Mutating a minibinder against a Coccomyxa UspA domain

A tryptophan on one of the target's helices marks the binding site, next to a strand near the end of the chain. The target is a UspA domain-containing protein from Coccomyxa, possibly just one domain of it, and the binder is a 93-residue miniprotein. All structures and binding effects here are computed, not measured, and may be mistaken.

Target sequence: MDEEEGRNLLVPVDDAEDCERALQWCLENVYRKGDTVHLLHVVPHAQNSSFSHLDEHQEEMMAEQARGFIEDRFLRSLESSRVPYHVCIVRGETDCESVGQLICQKADELKAALVAMAAHNKGRLVRFIVGSTTRYCIRHSHVTVLVMQNN

Starting binder: DDFLGPNETLIIIIEDNGETIRIELRVEVDEMEGGLYLVEPYATLENINDGSFFNLEIAKPVPDPNDPEVQAEIEAAVRFLRRAMLKEYRRRR

The binder's fourth strand pairs with the target's strand through backbone hydrogen bonds at Val145, Val147 and Gln149. The binder's Phe54, Leu56, Phe80 and Ala84 gather around the target's Trp25. Each round mutates the best design so far.

Round 1. The Ala84→Glu variant is predicted to perform far worse than the starting design. Alanine, on the binder's helix, rests against the target's Trp25, while glutamate reaches Asn29 as well. The likely trouble is a larger, charged side chain in a snug, mostly nonpolar spot. Alanine stays.

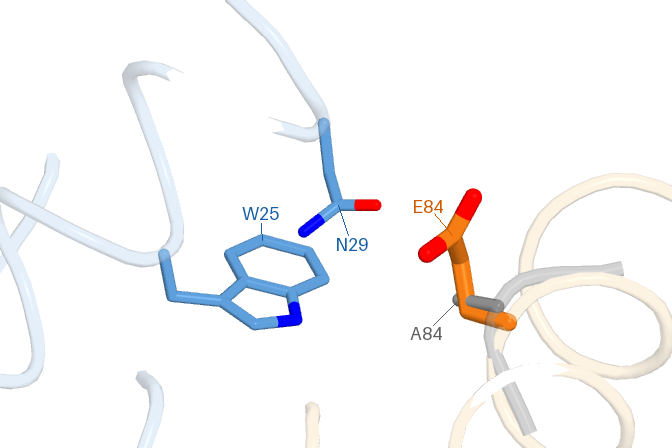
Ala84→Glu beside the target's Trp25 and Asn29, with the old side chain gray, the new one orange and target residues blue. In every panel, a dashed line is a polar contact in that particular model; the discussion ignores those that don't recur across predictions.

Round 2. With Asp30→Glu, the modelled grip on the target tightens. Aspartate, on the second strand, has no lasting target contact, but glutamate forms a salt bridge with the target's Arg139. One extra methylene apparently brings the charge within reach. Although the binder's Glu57 loses its salt bridge to the target's Arg127, the mutation is carried forward.

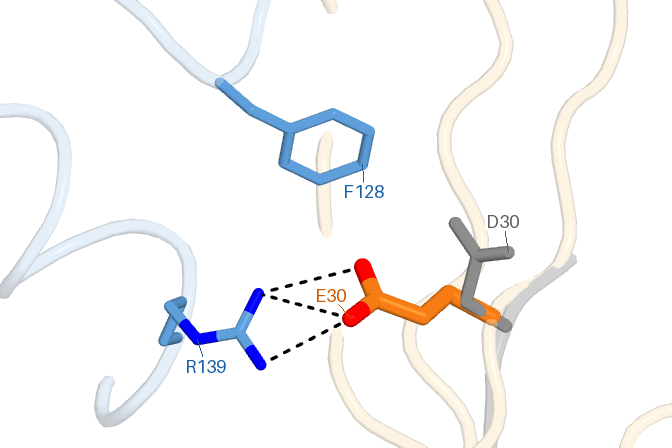
Asp30→Glu with the target's Phe128 and Arg139.

Round 3. Ala59→Arg, set against the best design so far, leaves a large predicted advantage with the existing design. Alanine, on the pairing strand, touches the target's Ile138 and shares backbone hydrogen bonding with Val145. Arginine keeps both and adds hydrogen bonds to the backbone of the target's Ile138 and Ser141. These probably cannot repay the cost of fitting a long, charged side chain into so little space. Alanine is retained.

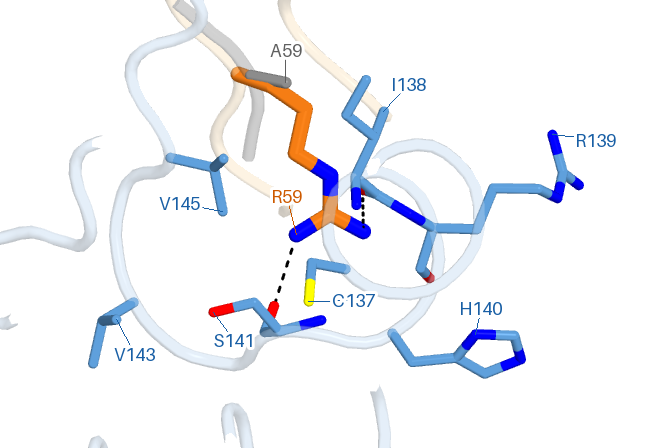
Ala59→Arg among the target's Ile138, Ser141, Val145 and their neighbours.

Round 4. With Pro61→Ile applied, binding is expected to be enhanced. Proline, farther along the pairing strand, contacts the target's Arg139; isoleucine covers His140 too. Its branched side chain suits a strand and plausibly buries more surface. Elsewhere, the binder's Glu46 gains a salt bridge to the target's Arg124, and hydrogen bonds rearrange around the target's Asn150 and Asn151. Isoleucine joins Glu30 in the best design so far.

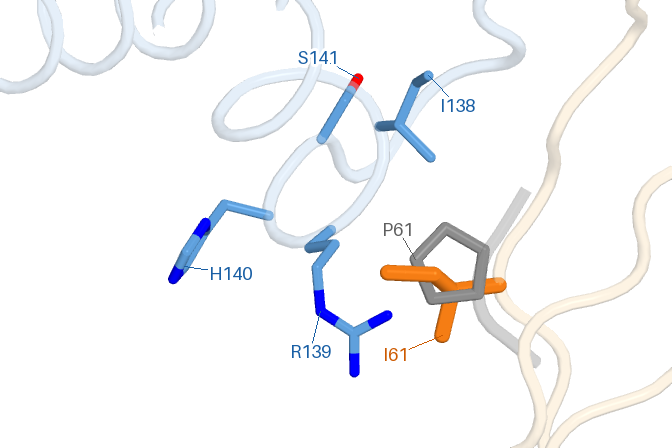
Pro61→Ile near the target's Arg139 and His140.

Round 5. For predicted binding, Glu46→Gln is neutral. Removing the charge from this third-strand residue breaks its salt bridge with the target's Arg124, and glutamine finds no stable partner. That ion pair therefore seems to contribute little. Glutamate stays.

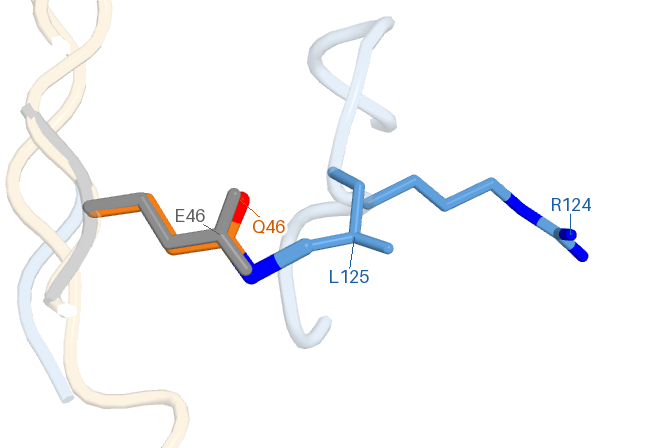
Glu46→Gln beside the target's Arg124 and Leu125.

Round 6. When introduced into this binder, Leu38→Met impairs computed binding. Both side chains lie against the target's Ile138 from the third strand, so the contacts do not explain the loss. Branched leucine may simply fit better than flexible methionine, and it is kept.

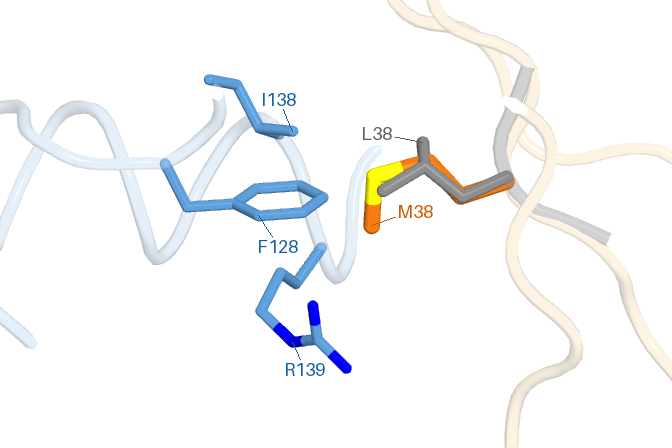
Leu38→Met with the target's Phe128, Ile138 and Arg139.

Round 7. The Thr44→Ser variant is predicted to perform on par with the best design so far. Neither residue holds a target contact from this third-strand position. The binder's Glu46 and Arg92 lose their links to the target's Arg124 and Asn150, respectively, at no evident cost. Threonine remains.

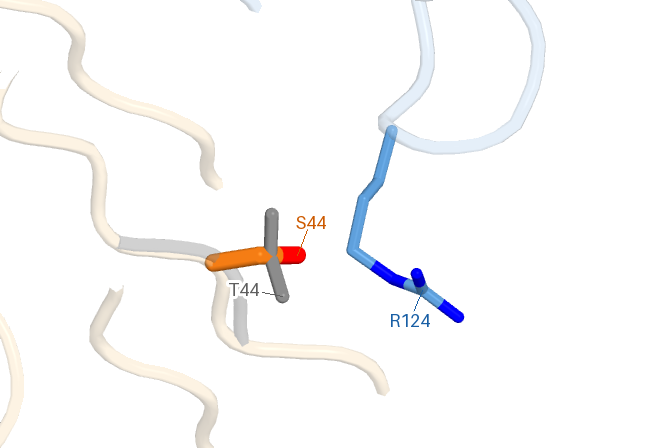
Thr44→Ser near the target's Arg124.

Round 8. The modelled grip of the Glu57→Ser variant neither tightens nor loosens. In the current model, this pairing-strand glutamate again has its salt bridge to the target's Arg127. Serine gives that up, touches the target's Phe128 and preserves the backbone pairing with Val147. The charge appears dispensable, but serine offers no gain and is not adopted.

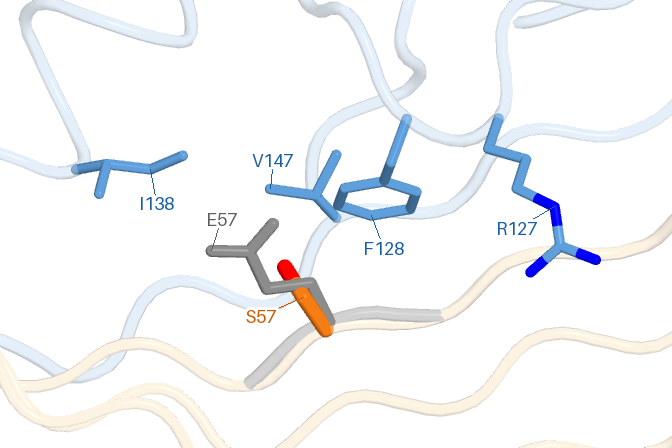
Glu57→Ser amid the target's Arg127, Phe128, Ile138 and Val147.

Round 9. Between Glu75→Arg and the best design so far, the prediction is a tie. This helix position makes no persistent target contact with either charge, which probably explains why the reversal goes unnoticed. The design is unchanged.

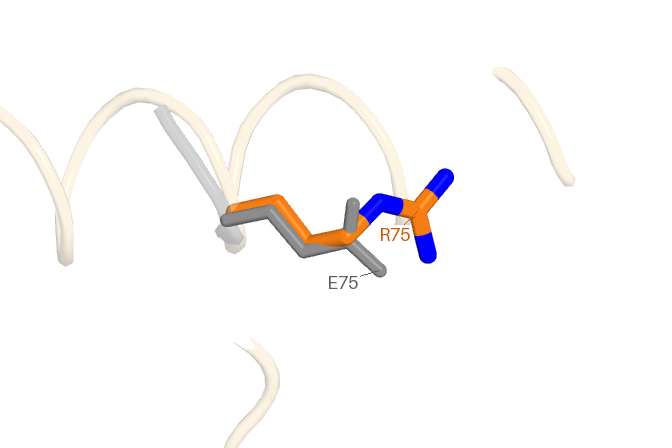
Glu75→Arg, with no target residue close enough to be drawn.

Round 10. With Tyr42→Trp applied, binding is expected to be maintained. Tyrosine, on the third strand, hydrogen-bonds to the target's Arg127 and leans on both Arg127 and Phe128. Tryptophan keeps only the packing against Arg127, while the binder's Asn55 picks up Phe128. Either ring seems acceptable beside this loop, and tyrosine stays.

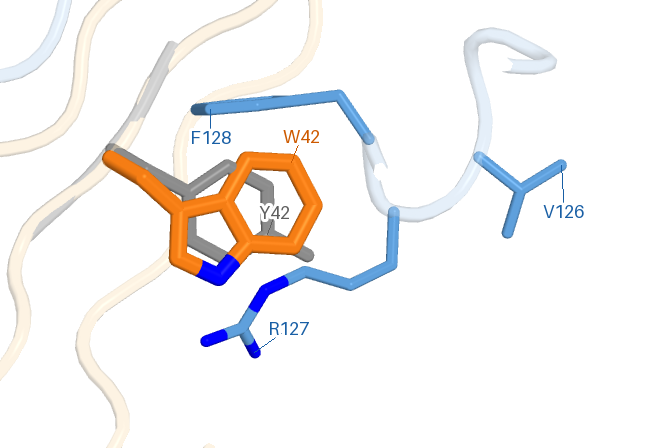
Tyr42→Trp beside the target's Val126, Arg127 and Phe128.

Round 11. For computed binding, the binder mutation Glu28→Phe is neutral. This second-strand glutamate lies against the target's Phe128, whereas phenylalanine lies against Arg127. One contact with the loop apparently substitutes for another, so the mutation is set aside.

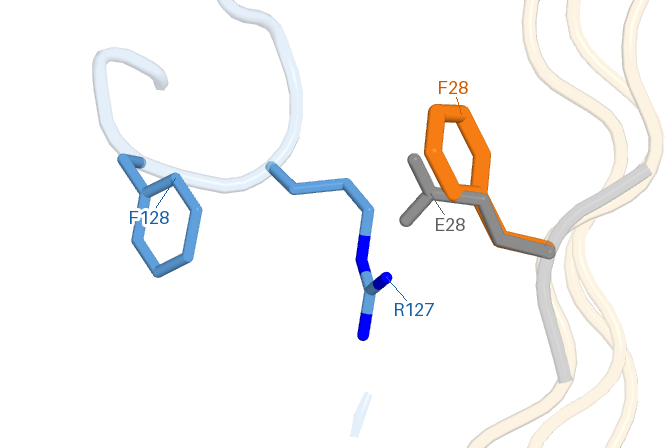
Glu28→Phe on the binder, with the target's Arg127 and Phe128.

Round 12. Introducing Arg92→Val has no clear effect on predicted binding. Arginine, at the end of the binder's helix, hydrogen-bonds to the target's Asn150, which valine cannot do with its side chain. The binder's Phe54 also leaves Asn150, and a backbone bond to the target's Asn151 shifts from the binder's Phe53 to Gly51. This edge of the interface looks adaptable. Arginine remains.

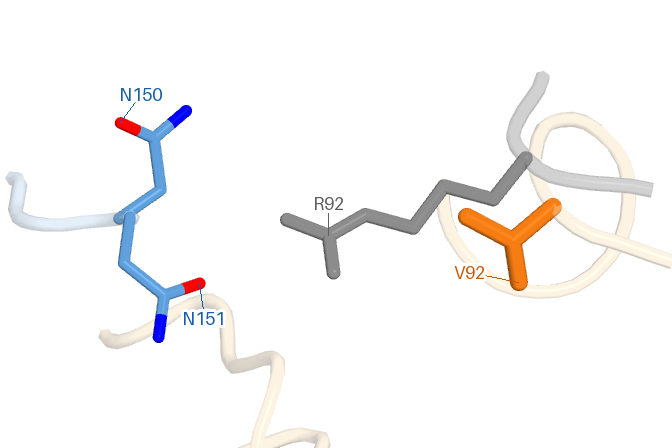
Arg92→Val near the target's Asn150 and Asn151.

Round 13. The Arg92→Glu variant is expected to perform about as well as the best design so far. The hydrogen bond to the target's Asn150 again disappears, with the same shift around Asn151. Even the opposite charge is tolerated, suggesting little electrostatic preference here. The mutation is not kept.

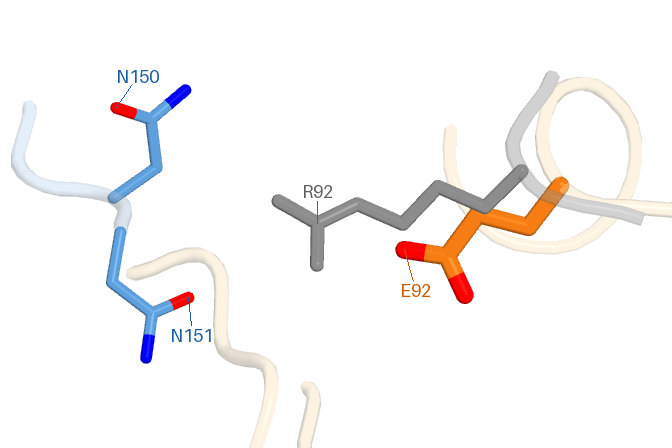
Arg92→Glu with the target's Asn150 and Asn151.

Round 14. With Met32→Asp, the predicted grip loosens. Methionine, on the second strand, lies along the target's Arg139. Aspartate might seem a natural partner for arginine, yet it makes no lasting contact, and the binder's Phe54 and Arg92 also lose touch with the target's Asn150. Methionine's long nonpolar chain is probably more useful here than a short acid, and it stays.

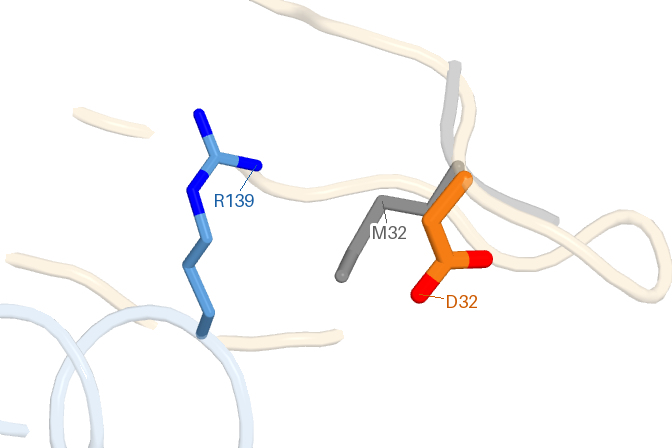
Met32→Asp beside the target's Arg139.

Round 15. Lys60→Arg ties with the best design so far in computed binding. Although on the pairing strand, both side chains merely graze the target's Thr144. Exchanging one long positive residue for another changes little there, and lysine is retained.

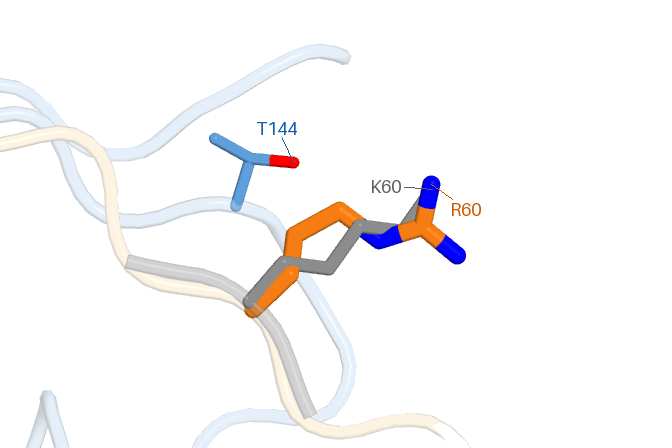
Lys60→Arg near the target's Thr144.

Round 16. With Arg92→Ser applied, predicted binding is maintained. Serine also forfeits the hydrogen bond to the target's Asn150 and brings the same local rearrangement. Since nonpolar, acidic and small polar replacements all tie, that bond appears optional. Arginine stays by default.

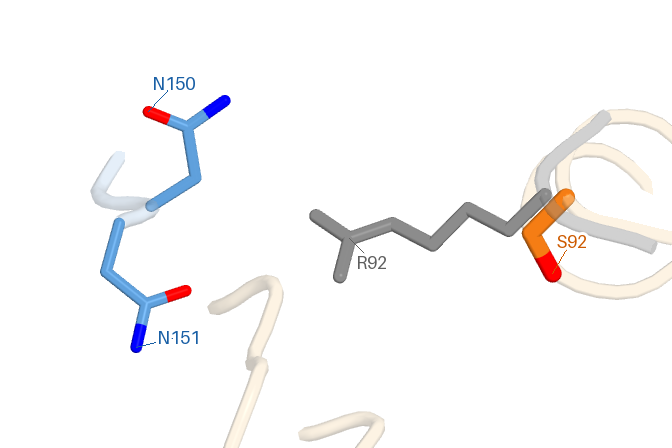
Arg92→Ser beside the target's Asn150 and Asn151.

Round 17. For modelled binding, Ala84→Leu is detrimental. Like glutamate in round 1, leucine keeps alanine's contact with the target's Trp25 and extends to Asn29, though the penalty is smaller. Together the variants suggest that bulk is itself a problem and that charge compounds it. Alanine is kept.

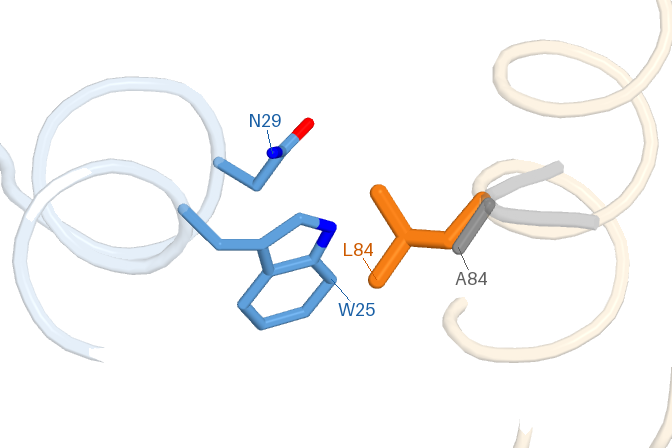
Ala84→Leu against the target's Trp25 and Asn29.

Round 18. When introduced into this binder, Glu57→Leu improves predicted binding. Leucine surrenders the salt bridge to the target's Arg127, keeps the backbone pairing and nestles against the target's Phe128, Ile138 and Val147. Nearby, the binder's Asn55 gains contact with the target's Leu125, while the binder's Tyr42 leaves Arg127. Because serine only tied, the gain likely comes from filling this hydrophobic patch rather than just removing a charge. The mutation is carried forward.

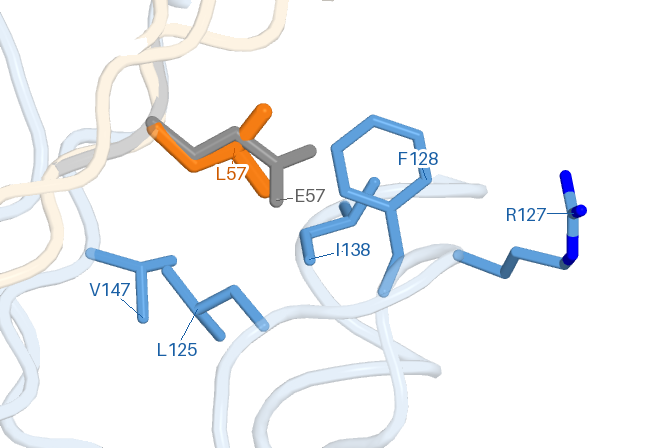
Glu57→Leu among the target's Leu125, Arg127, Phe128, Ile138 and Val147.

The best design overall is Asp30→Glu/Glu57→Leu/Pro61→Ile, which is predicted to bind far better than the starting design, with a confidently modelled interface.

Final binder: DDFLGPNETLIIIIEDNGETIRIELRVEVEEMEGGLYLVEPYATLENINDGSFFNLLIAKIVPDPNDPEVQAEIEAAVRFLRRAMLKEYRRRR

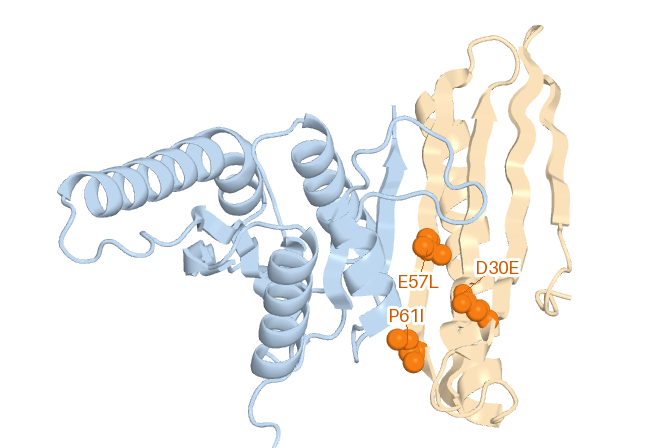
The final complex, with the target pale blue, the binder pale orange and the side chains that differ from the start as orange spheres.

For this target, the predictions favor a binder strand that pairs with Val145 through Asn151 and presents well-fitted nonpolar side chains. Binder position 57 benefits from leucine against the target's Phe128, Ile138 and Val147, and position 38 prefers leucine to methionine beside Ile138. Around the target's Arg139, the favored binder residues are glutamate at 30 for the salt bridge, with methionine at 32 and isoleucine at 61 for packing. The binder's Phe54, Leu56 and Phe80 remain against the target's Trp25, although no round tests them.

The predictions argue against a large charged residue at binder position 59, added bulk at 84 and a short acid at 32. Alanine is the favored choice at both 59 and 84, even though larger residues make more contacts. Binder positions 28, 42, 44, 46, 60, 75 and 92 tolerate the replacements tried, so their polar contacts, where present, appear to matter less than a close fit along the paired strand and beside the tryptophan.